# Nanobody design against a bacterial TIGR02453 family protein

The starting nanobody covered a patch of β-strands and the surrounding loops on a bacterial TIGR02453 family protein. This surface mixed aromatic and aliphatic side chains with charged ones, and all three CDRs touched it. All structures and outcomes here were computed rather than measured, and may not reflect real binding.

Target sequence: MATARVRPRFSPKALSFLRALKRHNDREWFKARKDQYETLVRAPMVEVIERLAVDFKTFAPGLVASPRVSLYRIYRDTRFTENKAPLKTHVAAIFPARGLAKHQGAGLYFEVSPLGVWVGGGMYAPETVQLQAVREHIAANVKRLRAIVEAPAFRRTVGALAGERLQRVPRGFASDHEAAEFLKHRQFLAGREFPATFACSPRFYAGLVSVFRHLAPLTTFLNEPLLNGSQLAHHQTIDREPRPAHDQIAK

Starting nanobody: QVQLVESGGGLVQAGGSLKVSCAASGRTFGLLGMAWFRQAPGKEREFVSGIKFNDRTYYADSVKGRFTISRDNTKNTVSLQMDSLKPEDTAVYYCAAGLRFRAGAIDPSDMDYWGQGTQVTVSS

Predicted complex (target, then binder):
Amino acid sequence: MATARVRPRFSPKALSFLRALKRHNDREWFKARKDQYETLVRAPMVEVIERLAVDFKTFAPGLVASPRVSLYRIYRDTRFTENKAPLKTHVAAIFPARGLAKHQGAGLYFEVSPLGVWVGGGMYAPETVQLQAVREHIAANVKRLRAIVEAPAFRRTVGALAGERLQRVPRGFASDHEAAEFLKHRQFLAGREFPATFACSPRFYAGLVSVFRHLAPLTTFLNEPLLNGSQLAHHQTIDREPRPAHDQIAK
Amino acid sequence: QVQLVESGGGLVQAGGSLKVSCAASGRTFGLLGMAWFRQAPGKEREFVSGIKFNDRTYYADSVKGRFTISRDNTKNTVSLQMDSLKPEDTAVYYCAAGLRFRAGAIDPSDMDYWGQGTQVTVSS
Repeated sequence: MATARVRPRFSPKALSFLRALKRHNDREWFKARKDQYETLVRAPMVEVIERLAVDFKTFAPGLVASPRVSLYRIYRDTRFTENKAPLKTHVAAIFPARGLAKHQGAGLYFEVSPLGVWVGGGMYAPETVQLQAVREHIAANVKRLRAIVEAPAFRRTVGALAGERLQRVPRGFASDHEAAEFLKHRQFLAGREFPATFACSPRFYAGLVSVFRHLAPLTTFLNEPLLNGSQLAHHQTIDREPRPAHDQIAK
Repeated sequence: QVQLVESGGGLVQAGGSLKVSCAASGRTFGLLGMAWFRQAPGKEREFVSGIKFNDRTYYADSVKGRFTISRDNTKNTVSLQMDSLKPEDTAVYYCAAGLRFRAGAIDPSDMDYWGQGTQVTVSS
């Protein structure tokens, strides 16, 4: 059984490396220490991703977990920001929907940094067409969505559904619709913070899976209208390059 | 592009109150956190308070219990209510916003956008 194997986690040296990188955020410093990055940071993250690829078969079979798709690079995209530091001071992975582009739809995500561990998921920045499809799906299936996000275990684990919301119900829906508060969402996010030392804990992997198990039904719900609605648009879904705005979660 | 504009700074007596606000405009969709930093003359910029997309709030120890950060969920505006002001609170207060969520304290190296600042002066 996979659960009888050593569970992956980071060493405290991974956090120390990321702290040092923050103090010396330049390409030459990093290049001289790339073997430390590979050993302390990247390799443990690859192990986590590969273990999740196995475990997702039982609770999130619709999501992709592979190092090639899921692992974010250490280099920052600085083209559209005032902060020009070349390197990230965290390591992160994204688990997108199978059959959709890497940053299309809802997915799972986590990151580890010296400041903490974030474990989350949902739909970060849907395009207008995608958001409309999701809202129509919510309007037709509000009881099912409530059963997911208002369950006591969900609330205890990841809190309330969050994300940017409109003041008013969007056009095309009644202002007193039973799903009105969900229809106002422009993002559908939930997640949990942990101390940075959690990434080094023997409980790290089990805690990661526990959070993801609660979020997976939300991702399934949100992705259904995207997977069922436009089969003609799916020919490049998994291999699309991420857009800069889409990088908010990981890059 | 995101622009951040602070307002509400000024002069106030010690023990008094002041509210500063930060309005975000432009391509603000996707901002995950907003924060206030401050910089006194001759000192490094320091974290004051932050609020993340899930409305969780964070405060530097030096301002806990005196300052309150809030977000208007229908506007791209974050405000900092500052009560029981002390002369050592005198600084330029900067609004910052980030495109990335971070667990724990908000770090200036994680901020992607900065405002021009607003002066707060607390007289004794």

Numbering is sequential along each chain, not by an antibody scheme. Each variant was built on and compared with the incumbent, the best design up to that point.

## 1. Phe29 to Tyr, Tyr58 to Trp, Asp112 to Glu

Substituting Phe29 to Tyr, Tyr58 to Trp and Asp112 to Glu looked like a wash for predicted binding. In CDR1, Tyr29 gained backbone hydrogen bonds to target Glu164 and Gln187. In CDR2, Trp58 rested against target Glu193, where the tyrosine had formed a hydrogen bond. In CDR3, Glu112 kept the salt bridge to target Arg76 but lost a backbone hydrogen bond to target Glu82. Gains and losses may have cancelled, and the incumbent stayed.

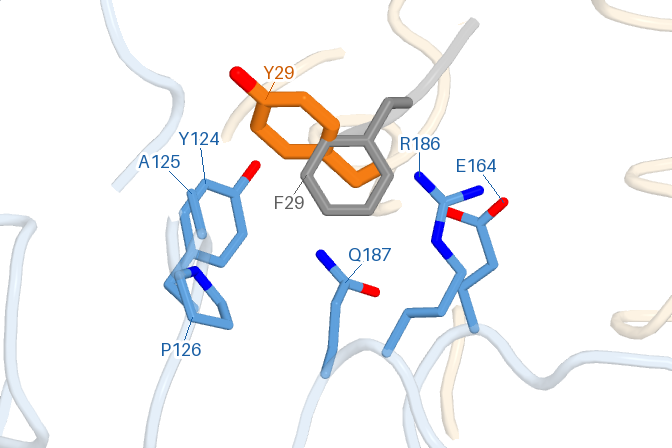
Phe29 to Tyr near target Ala125, Glu164 and Gln187, with the old side chain gray, the new one orange and target residues blue. Dashes in these pictures mark polar contacts in a single prediction; the description keeps to bonds found in a majority of the models.

## 2. Gly30 to Phe, Arg100 to Tyr

According to the structural model, Gly30 to Phe with Arg100 to Tyr increased binding. Phe30 kept the backbone hydrogen bond to target Tyr124 and added a ring against that residue and target Pro244. In CDR3, Arg100 had only grazed the target, whereas Tyr100 lay against target His90 and His246. Either ring could have helped by covering unused surface. Both were carried forward.

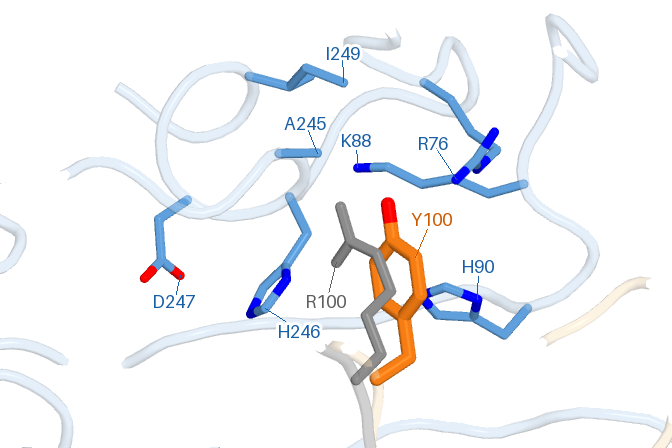
Arg100 to Tyr near target His90 and His246.

## 3. Leu99 to Phe, Ala103 to Trp, Asp112 to Leu

The variant combining Leu99 to Phe, Ala103 to Trp and Asp112 to Leu was flagged for a large drop in predicted affinity. The model could not place it reliably, so its contacts were unknown. Tryptophan may have been too bulky where Ala103 met target Gly116 and Glu193, and leucine could not replace the salt bridge from Asp112 to target Arg76. The variant was discarded.

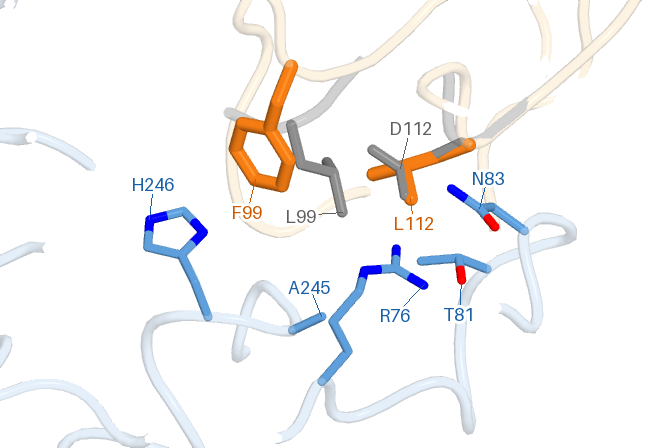
Leu99 to Phe and Asp112 to Leu, laid onto the incumbent's pose near target Arg76, Thr81 and His246.

## 4. Arg102 to Leu

When Arg102 to Leu was made in CDR3, predicted binding went up. Arginine had formed a salt bridge with target Glu111. Leucine instead nestled against target Glu111, Gly116, Val117 and Trp118. Nonpolar contact with these strands was apparently worth more than the ion pair, which must compete with water. This variant became the incumbent.

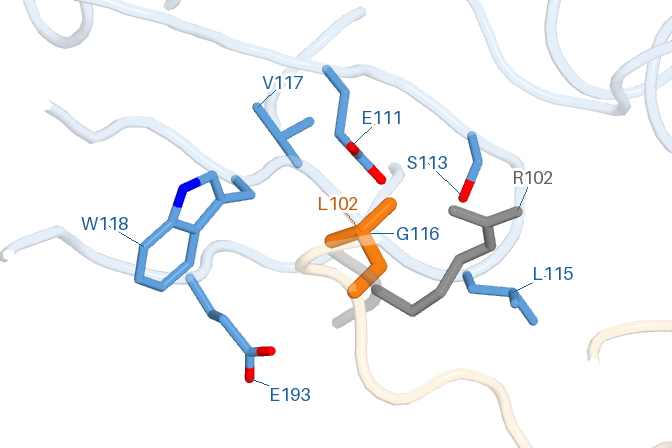
Arg102 to Leu near target Glu111, Gly116, Val117 and Trp118.

## 5. Phe30 to Val, Asp107 to Ile

Phe30 to Val with Asp107 to Ile looked like a step backward in the prediction. Val30 still held target Tyr124 but no longer reached target Ala125. In CDR3, Ile107 touched target Lys22 and Leu115 but gave up the aspartate's salt bridge to that lysine. The smaller side chain, the lost charge or both could have been responsible, and neither substitution was kept.

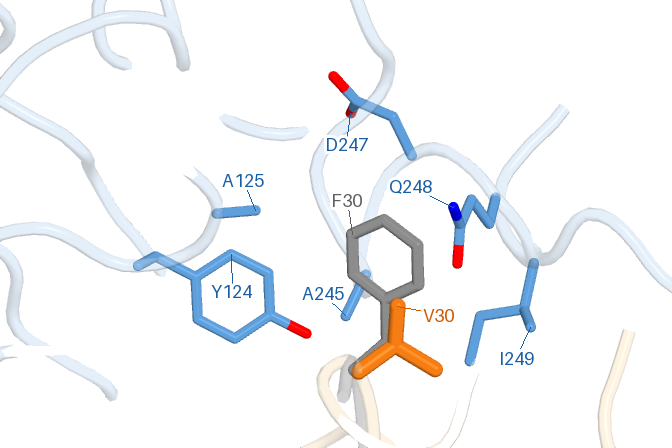
Phe30 to Val near target Tyr124 and Ala125.

## 6. Phe30 to Tyr, Asp112 to Tyr

The model indicated that Phe30 to Tyr with Asp112 to Tyr decreased binding sharply. Tyr30 lost both the hydrogen bond and the packing with target Tyr124. Tyr112 lay against target Arg76 and Thr81 without a salt bridge. Nearby, binder Met111 and Trp114 lost backbone hydrogen bonds to target Asn83 and Glu82, suggesting that the end of CDR3 had loosened from this loop. The incumbent stood.

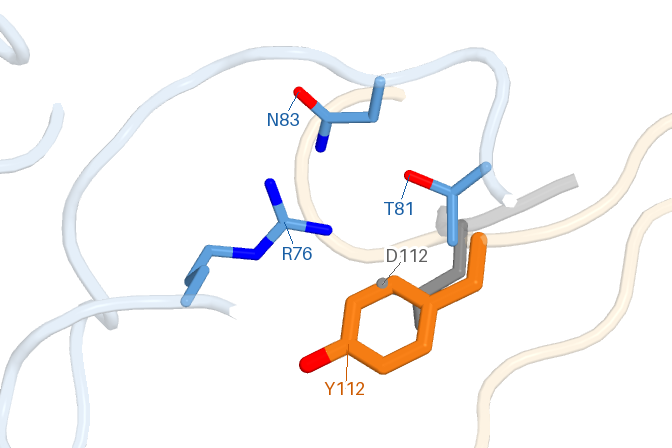
Asp112 to Tyr near target Arg76, Thr81 and Asn83.

## 7. Phe53 to Tyr, Met111 to Leu

Predicted affinity registered a rise for Phe53 to Tyr with Met111 to Leu. In CDR2, Tyr53 kept the ring's contacts with target Trp118, Ala162 and Leu189, and added a hydrogen bond to the tryptophan. In CDR3, Leu111 preserved the backbone hydrogen bond to target Asn83. Binder Phe101 also gained one to target Glu111. The new hydroxyl was a plausible contributor, though it was never tested alone. Both substitutions were adopted.

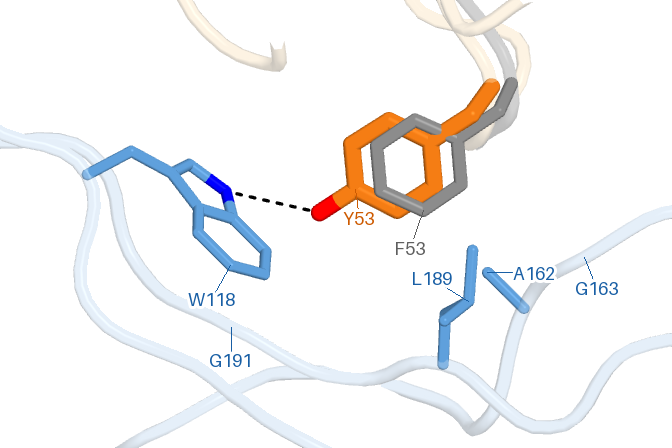
Phe53 to Tyr near target Trp118, Ala162 and Leu189.

## 8. Leu31 to Ile, Gly98 to Ala

With Leu31 to Ile and Gly98 to Ala in the binder, computed binding went down. Leu31 had only brushed target Tyr124, and neither new residue made a lasting contact. Neighboring binder residues Phe30 and Leu99 lost touch with target Ala125 and Ala245, respectively. The substitutions may therefore have acted indirectly, by reshaping CDR1 or CDR3. They were dropped.

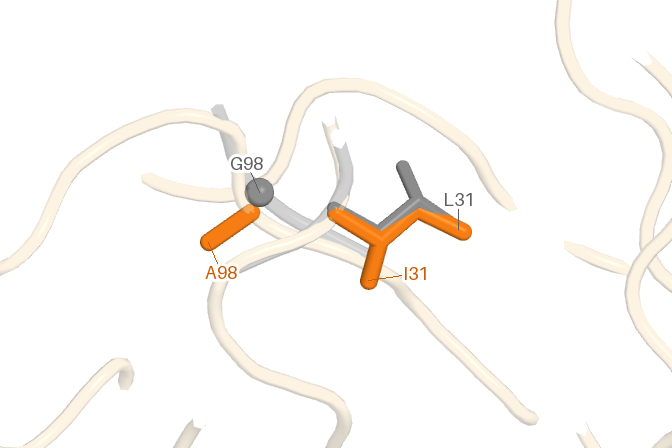
Leu31 to Ile and Gly98 to Ala, with no target residue close enough to be drawn.

## 9. Asn54 to Tyr

The Asn54 to Tyr variant came out as a setback for modelled binding. The CDR2 asparagine had made only glancing contact with target Ala162, while tyrosine formed a hydrogen bond to target Glu193. However, binder Tyr53 lost its hydrogen bond to target Trp118, and binder Phe101 parted from target Leu189. The larger residue seemed to disturb more useful contacts than it made, so Asn54 stayed.

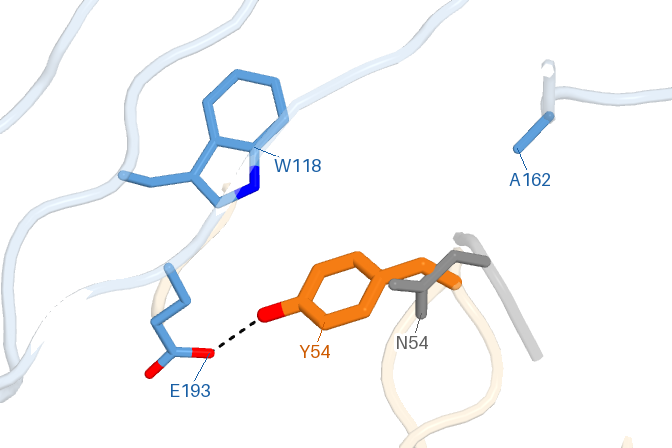
Asn54 to Tyr near target Trp118, Ala162 and Glu193.

## 10. Phe29 to Ser, Gly104 to Asp, Ala105 to Leu

In the structural model, Phe29 to Ser, Gly104 to Asp and Ala105 to Leu together strengthened binding. Ser29 kept the contact with target Ala125 and the backbone hydrogen bond to target Gln187. In CDR3, Asp104 only skimmed target Leu115, and Leu105 made no stable contact.

Elsewhere, binder Lys52 lost its salt bridge to target Glu193, while the binder's framework gained hydrogen bonds from Asn73 to target Arg165 and Arg186, and from Asn76 to target Arg186. Removing the ring at position 29 may have let the framework approach, but no variant isolated this. All three substitutions entered the incumbent.

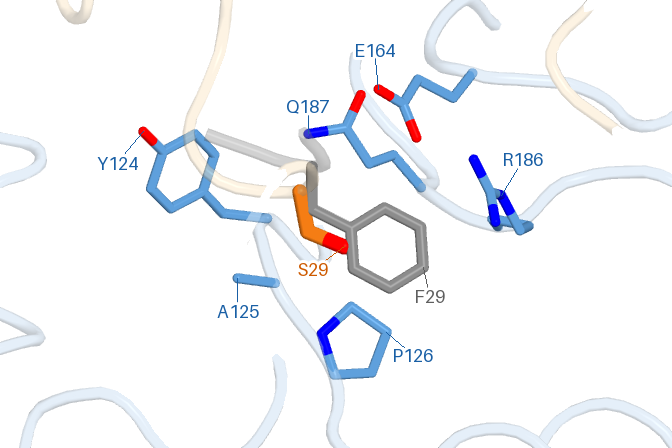
Phe29 to Ser near target Ala125, Arg186 and Gln187.

## 11. Leu99 to Thr, Tyr100 to Phe

Leu99 to Thr with Tyr100 to Phe registered as flat in predicted affinity. Binder position 99 hardly touched the target with either side chain. Phe100 stayed against target His90 and exchanged contacts with target Ala250 and Lys251 for one with target Glu111. Keeping a ring there probably preserved what mattered, and the incumbent was unchanged.

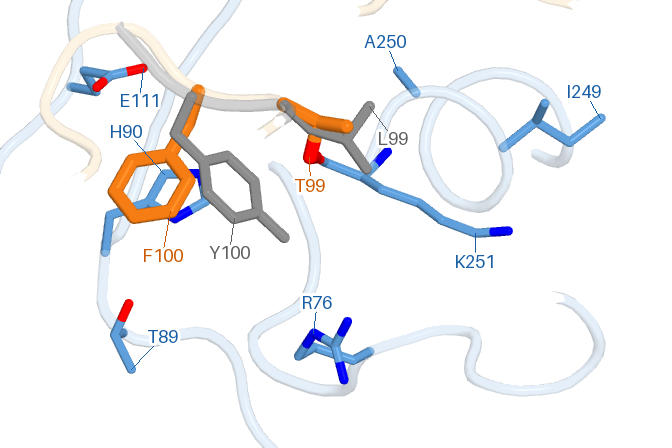
Tyr100 to Phe and Leu99 to Thr near target His90, Glu111 and Lys251.

## 12. Phe101 to Met

When Phe101 to Met was introduced in CDR3, expected binding fell. Phenylalanine had packed against target Tyr109, Glu111, Trp118 and Leu189. Methionine retained only the packing on Trp118 and the backbone hydrogen bond to Glu111. The framework hydrogen bonds from binder Asn73 and Asn76 also disappeared. A flexible chain evidently filled this site less well than a broad ring, and Phe101 was retained.

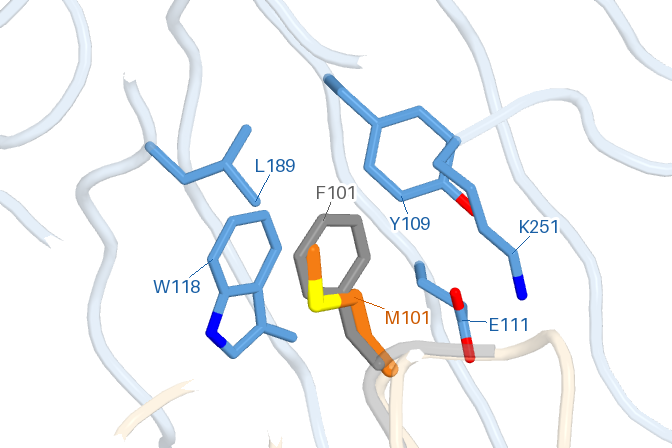
Phe101 to Met near target Tyr109, Trp118 and Leu189.

## 13. Tyr100 to Phe

On its own, Tyr100 to Phe looked like a draw in the prediction. The ring again contacted target His90 and Glu111 and left target Ala250 and Lys251. This suggested that the hydroxyl was dispensable, but the incumbent kept its tyrosine.

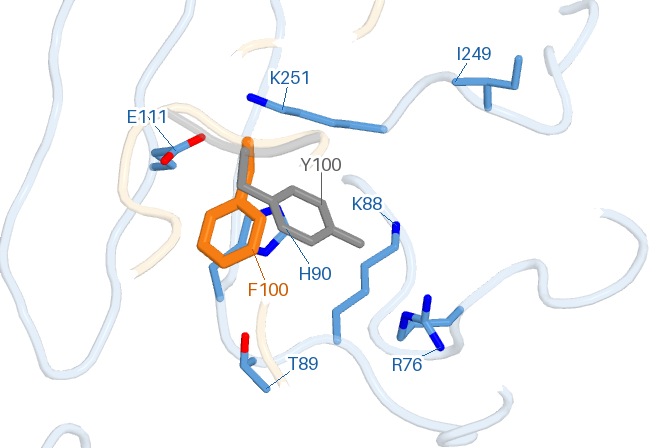
Tyr100 to Phe near target His90, Glu111 and Lys251.

## 14. Tyr100 to Gly, Asp104 to Gly

According to the model, Tyr100 to Gly with Asp104 to Gly greatly weakened binding. Gly100 lost all of the ring's contacts, while binder position 104 remained marginal beside target Leu115. Binder Phe101 lost its backbone hydrogen bond to target Glu111, and the framework bonds to target Arg186 vanished. The missing ring was the likelier cause, although both glycines could have made CDR3 more flexible. Neither was kept.

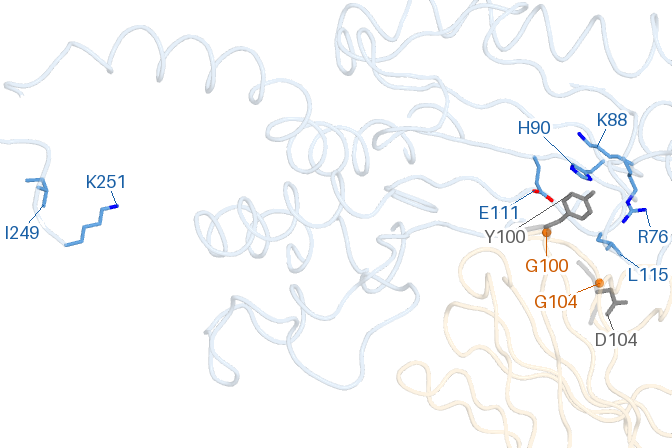
Tyr100 to Gly and Asp104 to Gly near target His90, Glu111 and Leu115.

## The resulting design

Variant 10 was the best overall, with a confidently modelled interface and far better predicted binding than the start. It carried Phe29 to Ser, Gly30 to Phe, Phe53 to Tyr, Arg100 to Tyr, Arg102 to Leu, Gly104 to Asp, Ala105 to Leu and Met111 to Leu.

Final nanobody: QVQLVESGGGLVQAGGSLKVSCAASGRTSFLLGMAWFRQAPGKEREFVSGIKYNDRTYYADSVKGRFTISRDNTKNTVSLQMDSLKPEDTAVYYCAAGLYFLADLIDPSDLDYWGQGTQVTVSS

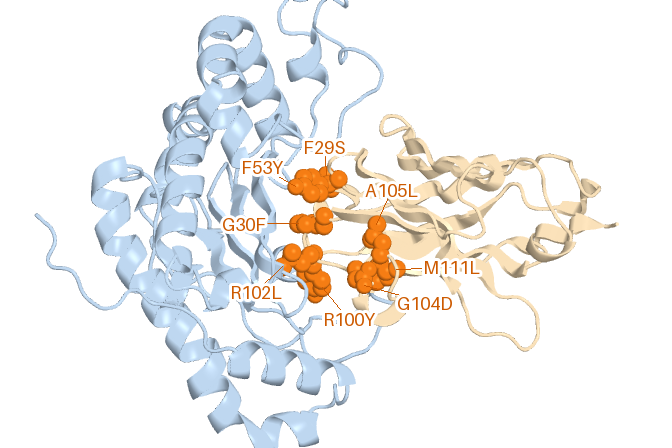
The final complex, with the target pale blue, the binder pale orange and side chains that differ from the start as orange spheres.

## What this target wants from a binder

The predictions favored nonpolar coverage of the target strands around Trp118. The clearest evidence, from single substitutions, supported leucine over arginine at binder position 102 and phenylalanine over methionine at 101. They also favored Tyr or Phe at 100 against target His90. Binder Phe30 against target Tyr124, Tyr53 against target Trp118, and a small residue at 29 were supported only in combination with other changes.

Around this core, the preferred designs kept acidic side chains at binder positions 107 and 112, facing target Lys22 and Arg76. They also kept backbone hydrogen bonds from the end of CDR3 to target Glu82 and Asn83. The predictions argued against removing those charges or the ring at 100, placing tyrosine at 54, and combining Ile31 with Ala98, even though those last positions scarcely met the target.